# Minibinder substitutions against a transcriptional repressor

Target, a transcriptional repressor (possibly a single domain): MSSEDIKNKLTERGLKVTPQRMAILEAIYNLKNHPTAENIIDYIKKMHPNIATGTVYKVLGALVDNRLVKKVKTENDIMRYDGVMKSHHHLYCMESDVIKDYVDEELDELLQNYFEKKNLPGFKIEDIVLQVKGTFNK

Starting binder: MEKELFSHEDTAYLLVFLESEREGKRLFRRMKKVAKKYSKKYKIEMYGTPLKNGKWNVVVEVRSKDPEEAKRVAEKILEEA

A model of the two together, with the target as the first chain:
């Protein structure tokens, strides 16, 4: 993701573009495994060695409140962050407490068709997110 | 016990740093019990973050339009745990 793409995402949501906001959003996109705040801090200290822990949490809060980042709390009460706002599912590893994205357009179409037939009265579906729980083989 | 307490806009953040996952999870459970007493009036979220060398962090977020009140509630949750 380019710096211009990151800037556009921030301005589309009404957020001022700051170096810290750019760095943290970039970290979330590059760290691919739904990073914790500590993972994000470790990543951005390479370019911002004096960044305060408090600044990271303030920026994450703003990104979440403005729907650029999603909080994903694990079953062990660990907070992770997801920068992908496009419809996607999660693979949750019960051994490592890690969440990985799972994107499957065929599955999305199947789910859409299923709920169209079900006709949920008085309910508008905005998104469907499955969490598939298991373990990775390695 | 090392901690950081700060606010931004309508949210107060309390970070409590523990020397082990065991200590962190124990404090988390005790603080979660106390937080229930305050969750009728305040929007409170709690979670953990693993740190390097087996250390662990308990995070409390308290949302309020009065940042000093939010910080006080976060402090009370820790004090009463």
């Amino acid at each position: 993701m380019s710096s211009e793409d990151i800037k556009n995402k921030l301005t589309e949501r009404g957020l001022k573009v700051t170096p810290q906001r750019m760095a943290i959003l970039e970290a979330i996109y590059n760290l691919k495994n739904h990073p914790t705040a500590e993972n994000i801090i470790d990543y951005i200290k390479k370019m911002h060695p004096n960044i305060a822990t408090g600044t990271v949490y303030k920026v994450l809060g703003a990104l979440v409140d403005n729907r650029l980042v999603k909080k994903v709390k694990t079953e062990n009460d660990i907070m992770r962050y997801d920068g992908v706002m496009k419809s996607h599912h999660h693979l949750y590893c019960m051994e490592s407490d890690v969440i990985k994205d799972y994107v499957d357009e065929e599955l999305d179409e199947l789910l859409q068709n299923y709920f169209e037939k079900k006709n949920l009265p008085g309910f508008k579906i905005e998104d469907i997110v499955l969490q598939v729980k298991g373990t990775f083989n390695k | 016990m090392e901690k950081e307490l700060f606010s931004h806009e309508d949210t107060a953040y309390l970070l409590v740093f523990l020397e082990s996952e065991r200590e962190g999870k124990r404090l988390f459970r005790r603080m979660k019990k106390v937080a229930k007493k305050y969750s009728k009036k305040y929007k409170i979220e709690m979670y953990g973050t693993p740190l390097k060398n087996g250390k662990w962090n308990v995070v409390v977020e308290v949302r309020s339009k009065d940042p000093e009140e939010a910080k006080r509630v976060a402090e009370k949750i820790l004090e009463e745990a």

All structures and binding effects described here were computed, not measured.

## His8Thr, Phe28Asn, Met46Ser, Val59Gln

One would expect this mutant to bind far more weakly than the starting binder, which remained the working design. Originally, His8 lay against target Lys58, Phe28 against Asp77 and Val59 against Tyr57, while the Met46 backbone hydrogen-bonded to Lys73. The mutant could not be placed reliably on the target. Exchanging mostly hydrophobic side chains for polar ones may have disrupted the interface or the fold.

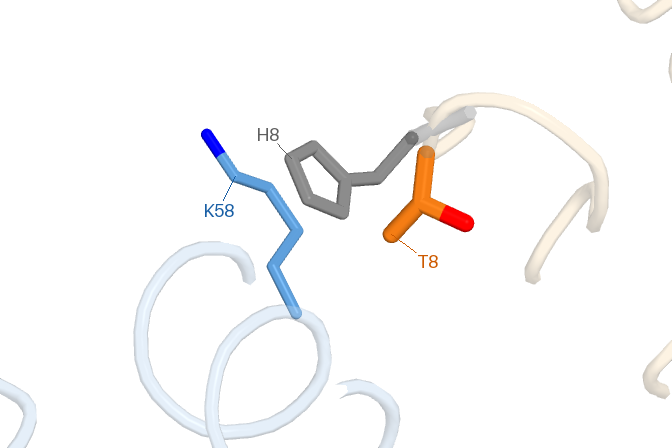
His8Thr near target Lys58, with the mutant overlaid on the earlier pose (old side chain gray, new orange, target residues blue). Dashes in these pictures mark polar contacts in a single prediction; the discussion ignores those that don't recur across predictions.

## Glu4Asp, Leu15Gly, Phe28His, Leu51Phe

Predicted binding after these substitutions deteriorated sharply. Glu4 had only grazed the target, but Leu15, Phe28 and Leu51 had rested on target Tyr57, Asp77 and Glu38, respectively. Again no dependable binding arrangement emerged. Glycine at 15 removed a hydrophobic side chain and tends to destabilize strands, making it a plausible but unisolated cause.

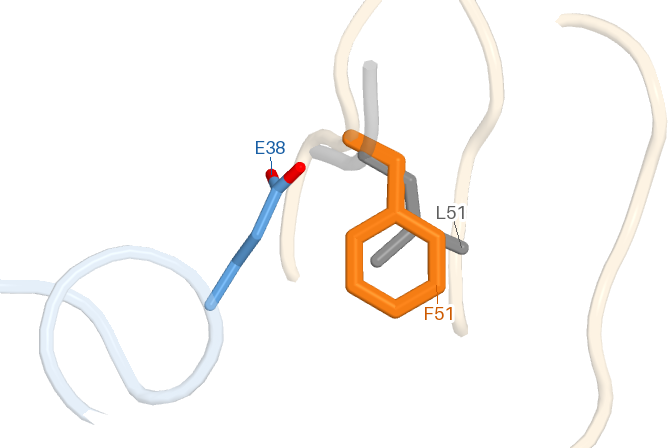
Leu51Phe beside target Glu38.

## Lys32Asp

Lys32Asp gave essentially no change in predicted binding and was not kept. Lys32, in the binder's first helix, had just brushed target Asp77, and the aspartate made no lasting contact. The position seemed peripheral enough to tolerate a charge reversal.

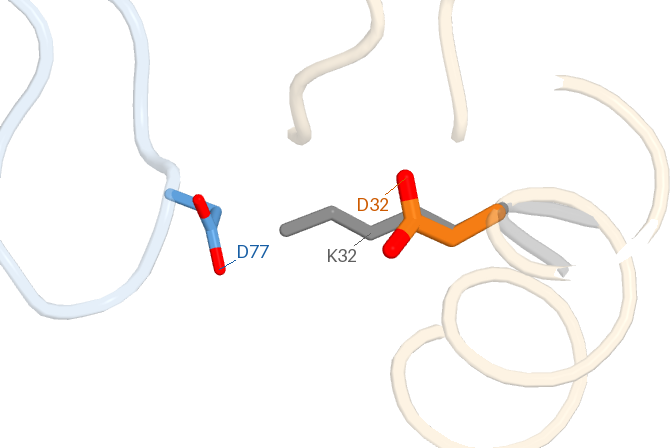
Lys32Asp near target Asp77.

## Arg63Lys

The Arg63Lys mutant was predicted to bind about as strongly as the working design, which stayed unchanged. On the binder's fourth strand, both residues formed a salt bridge with target Asp65, so either positive side chain apparently served.

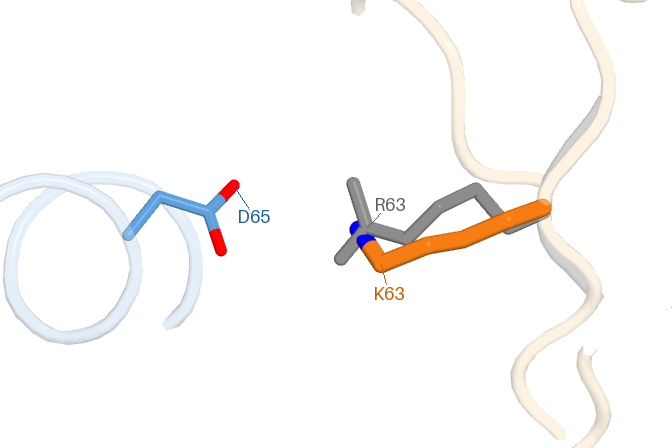
Arg63Lys beside target Asp65.

## Lys25Arg

Lys25Arg was predicted to enhance affinity. Lys25, in the first helix, had no consistent partner, whereas arginine hydrogen-bonded to the backbone of Asn76 in a target loop. Its longer reach and hydrogen-bond-donating guanidinium group probably explained the gain. This mutant became the working design.

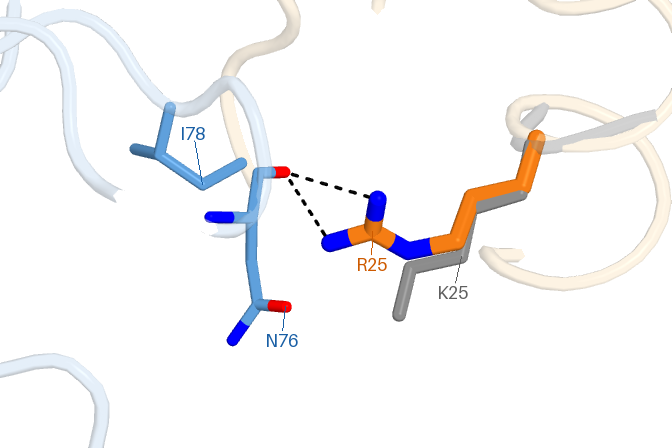
Lys25Arg with target Asn76 and Ile78.

## Glu4Tyr, Lys32Glu, Leu51Ile, Trp56Phe

With these substitutions, engagement of the target was expected to be severely impaired, and they were discarded. Tyr4 stayed marginal, while Ile51 and Phe56 retained the contacts with target Glu38 and Ile78. Glu32 put negative charge near target Asp77, although aspartate at 32 had been tolerated. Repulsion or a poorer fit by the smaller ring at 56 may have contributed, but the contacts did not explain so large a loss.

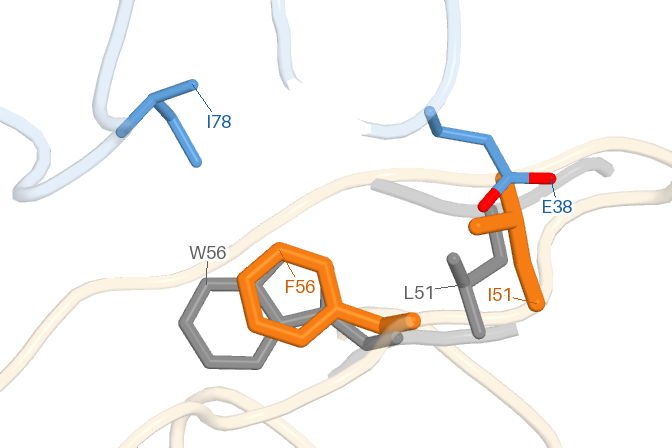
Leu51Ile and Trp56Phe with target Glu38 and Ile78.

## Tyr13Trp

One would expect the Tyr13Trp mutant to bind about as tightly as the working design. On the second strand, Tyr13 had leaned on target Tyr57, and the larger indole also reached Lys58. Binder Glu9 no longer sat close to the like-charged target Asp65. Neither change brought a clear benefit, and the substitution was set aside.

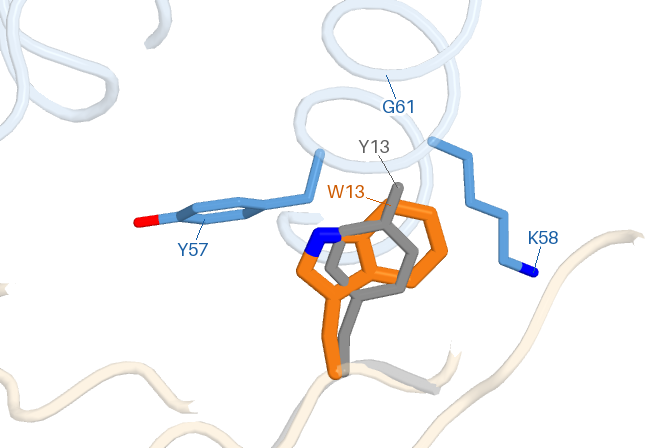
Tyr13Trp with target Tyr57, Lys58 and Gly61.

## Phe6Leu, Leu15Met, Arg25Leu, Met46Leu

Modelled binding deteriorated greatly with this set, which was dropped. Phe6, on the first strand, had covered Gly54, Tyr57 and Lys58 of a target helix, but leucine reached only Gly54. Leu25 could not make arginine's hydrogen bond to target Asn76. Met15 kept target Tyr57 and added Gly54, and Leu46 preserved the backbone bond to Lys73. The losses at 6 and 25 were the likeliest causes.

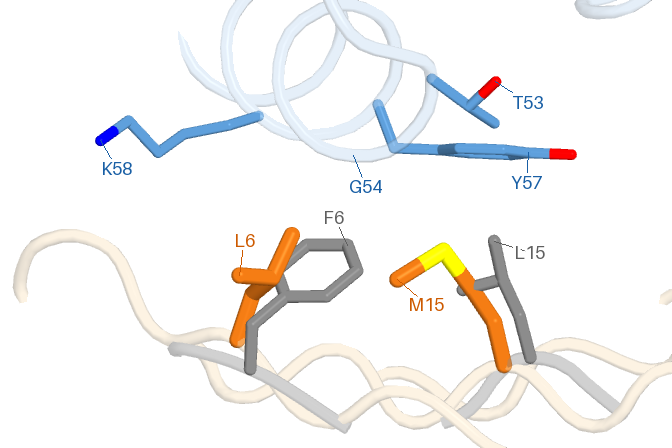
Phe6Leu and Leu15Met with target Thr53, Gly54, Tyr57 and Lys58.

## Pro50Gly

Pro50Gly gave a worse predicted binder and was not adopted. The proline ring, on the third strand, had nestled against target Ile78, whereas glycine only skimmed Ile78 and Glu38. The substitution probably cost both hydrophobic contact and backbone rigidity.

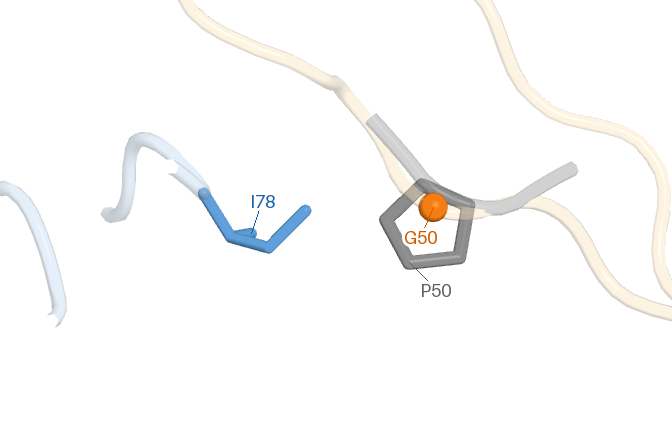
Pro50Gly beside target Ile78.

## Glu4Asn

The Glu4Asn mutant was computed to bind about as strongly as the working design, which was retained. Glu4 had lightly touched target Thr53 and Gly54, and asparagine grazed only Gly54. The charge at this edge of the interface seemed to matter little.

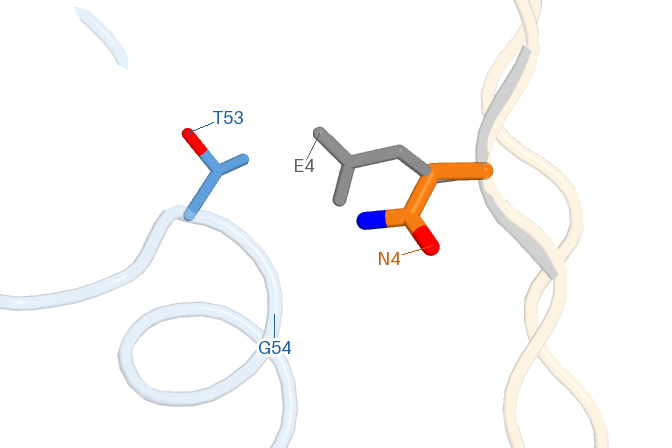
Glu4Asn near target Thr53 and Gly54.

## Phe6Met, Ser7Gln, Leu15Ala, Met46Glu

This combination was predicted to lower affinity greatly and was rejected. Met6 touched target Gly54, Thr55 and Lys58 but not Tyr57, which also lost contact with binder Tyr13. Ala15 still met Tyr57, though with a much smaller side chain. Position 7 remained marginal, and the backbone bond from 46 survived. New contacts from binder Glu4 to Gly54 and His8 to Ala62 did not compensate, suggesting that coverage of Tyr57 mattered more.

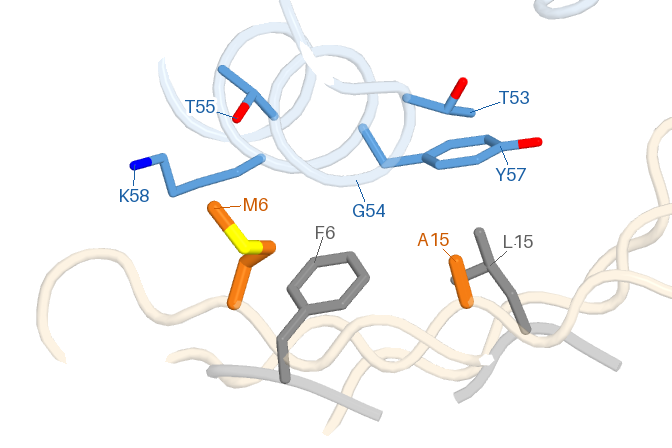
Phe6Met and Leu15Ala with target Thr53, Gly54, Thr55, Tyr57 and Lys58.

## Phe6Tyr, Glu45Val, Met46Asp, Trp56Met

Engagement by this mutant was expected to be badly impaired, so the working design stood. Tyr6 hydrogen-bonded to the backbone of target Lys58 but left Gly54 and Tyr57. Binder Tyr13 also left Tyr57, and His8 shifted from Lys58 to Ala62 and Asp65. Val45 gave up the salt bridge with target Lys71, and Met56 lost Ile78. Asp46 gained a salt bridge with target Lys73 but sat near the like-charged Asp77. The new polar bonds apparently could not offset such widespread losses.

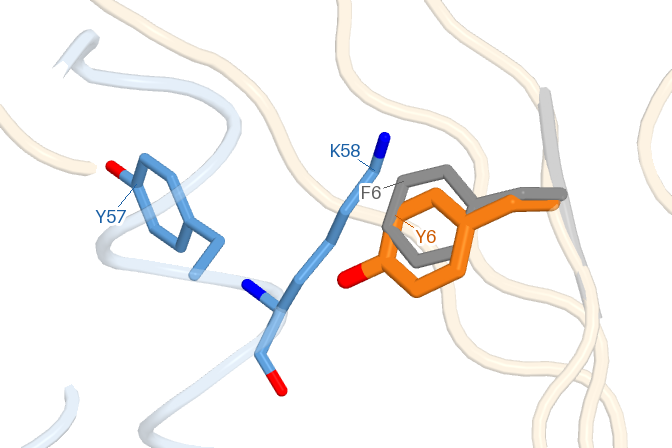
Phe6Tyr with target Tyr57 and Lys58, with the old binder overlaid on the new pose.

## His8Tyr, Tyr13Trp, Phe28Tyr, Gly48Leu

One would expect this mutant to bind more tightly than the working design, which it replaced. Tyr8 kept histidine's contact with target Lys58, and Trp13 again spanned Tyr57 and Lys58. Tyr28 stayed against target Asp77 and added hydrogen bonds to it and Lys73. Leu48 retained glycine's backbone pairing with target Asp77 and Met79 while laying a side chain against Asp77. Leucine also suits a strand better than glycine does. Binder Lys32 now lay near the like-charged target Lys73. Tyr13Trp had been neutral alone, and no single substitution could be credited.

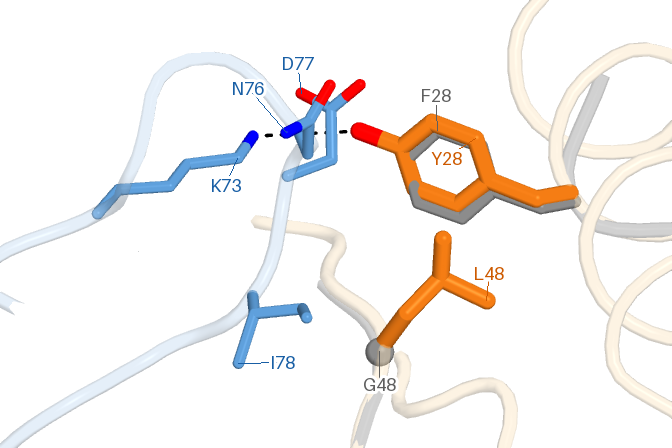
Gly48Leu and Phe28Tyr with target Lys73, Asn76, Asp77 and Ile78.

## Tyr8Asp, Tyr28Phe, Lys33Arg, Ser64Asp

Predicted binding remained comparable after these substitutions, and none was kept. Asp8 barely reached target Lys58, although the binder's Ser7 backbone gained a hydrogen bond to it. Phe28 still rested on target Asp77 without the hydroxyl's bonds, and binder Leu48 lost its backbone bond to Met79. Positions 33 and 64 had no stable partners before or after. Neither tyrosine appeared essential.

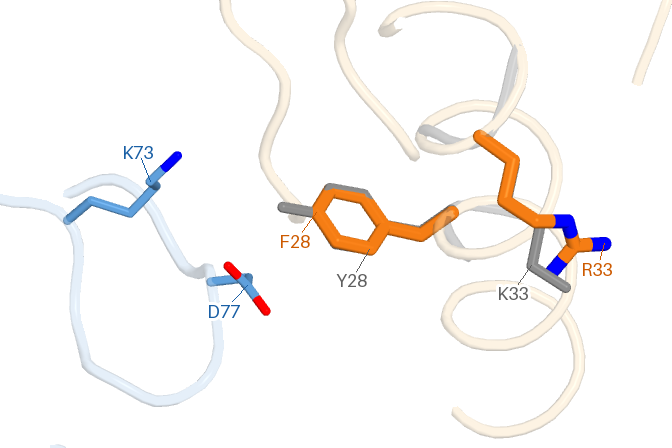
Tyr28Phe and Lys33Arg, shown with target Lys73 and Asp77.

## Tyr8His, Thr11Ile, Tyr28Phe, Asn57Ala

This set gave no appreciable change in predicted binding and was not carried forward. His8 and Phe28 remained against target Lys58 and Asp77, without the hydrogen bonds of Tyr28. Ile11 gained a faint contact with target Asp65, Ala57 lost a faint one with Tyr57, and binder Glu45 came away from Met79. That both tyrosines could be reverted hinted that Leu48, perhaps with Trp13, underlay the earlier gain, though Leu48 was never tested alone.

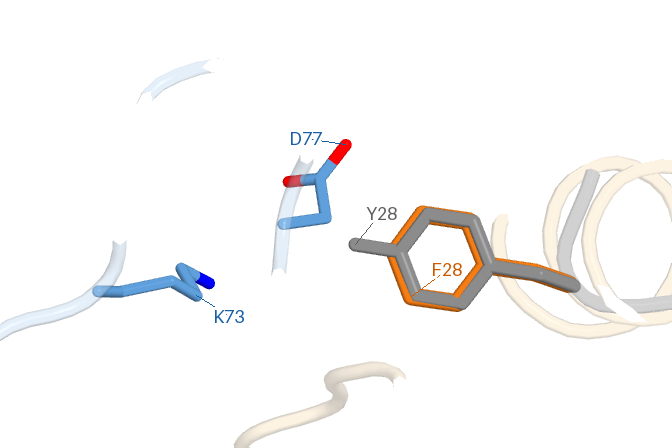
Tyr28Phe with target Lys73 and Asp77.

## Arg25Met, Lys32Arg, Leu51Thr, Val59Ile

This mutant was predicted to bind less strongly than the working design and was discarded. Arg32 formed a salt bridge with target Asp77, where lysine had sat near the like-charged Lys73. Thr51 and Ile59 kept their contacts with target Glu38 and Tyr57, and binder Thr49 also reached Glu38. However, Met25 lost the bond to target Asn76, and Tyr28 lost its bond to Lys73. Removing Arg25 was a likely contributor, given its benefit on its own.

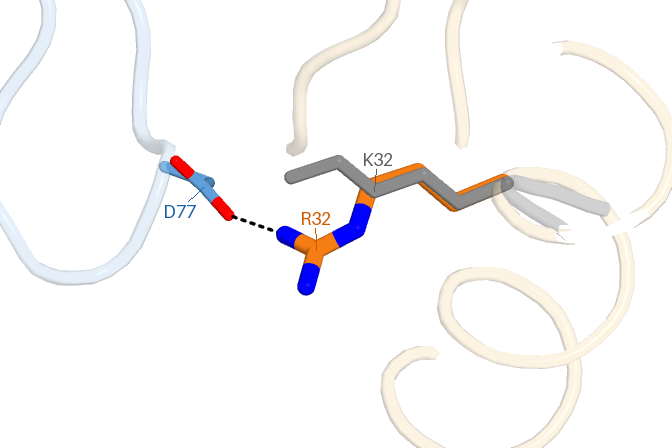
Lys32Arg beside target Asp77.

## The final design

The best design carried His8Tyr, Tyr13Trp, Lys25Arg, Phe28Tyr and Gly48Leu. It was predicted to bind better than the starting binder, with a confidently modelled interface.

Final sequence: MEKELFSYEDTAWLLVFLESEREGRRLYRRMKKVAKKYSKKYKIEMYLTPLKNGKWNVVVEVRSKDPEEAKRVAEKILEEA

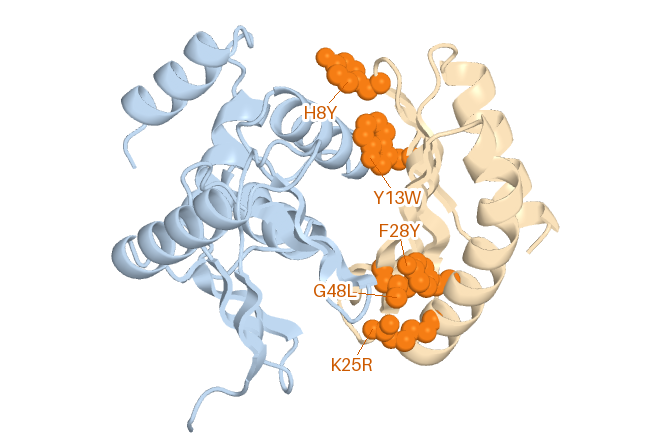
The final complex, with the target pale blue, the binder pale orange and side chains that differ from the start as orange spheres.

## What the predictions favored

The predictions favored aromatic and hydrophobic cover over the target helix bearing Gly54, Tyr57 and Lys58. This came from binder Phe6, tyrosine or tryptophan at 13, Leu15, Tyr47 and Val59. Along the target strand, they favored backbone pairing from Leu48 to Asp77 and Met79, tyrosine or phenylalanine at 28 against Asp77, and Pro50 and Trp56 against Ile78. Arginine at 25, bonding to the target's Asn76 backbone, was the only substitution shown to help by itself.

Around these contacts, the best model paired binder Glu45 and Glu61 with target Lys71, and Lys52 with Asp42. Position 63 met target Asp65 equally well with arginine or lysine. Positions 4, 8 and 32 tolerated some variation.

The predictions argued against glycine at 50 and against combinations that removed Arg25, replaced Phe6 or Trp56, or shrank Leu15, although those last effects were not isolated. New salt bridges did not rescue mutants that had given up established contacts.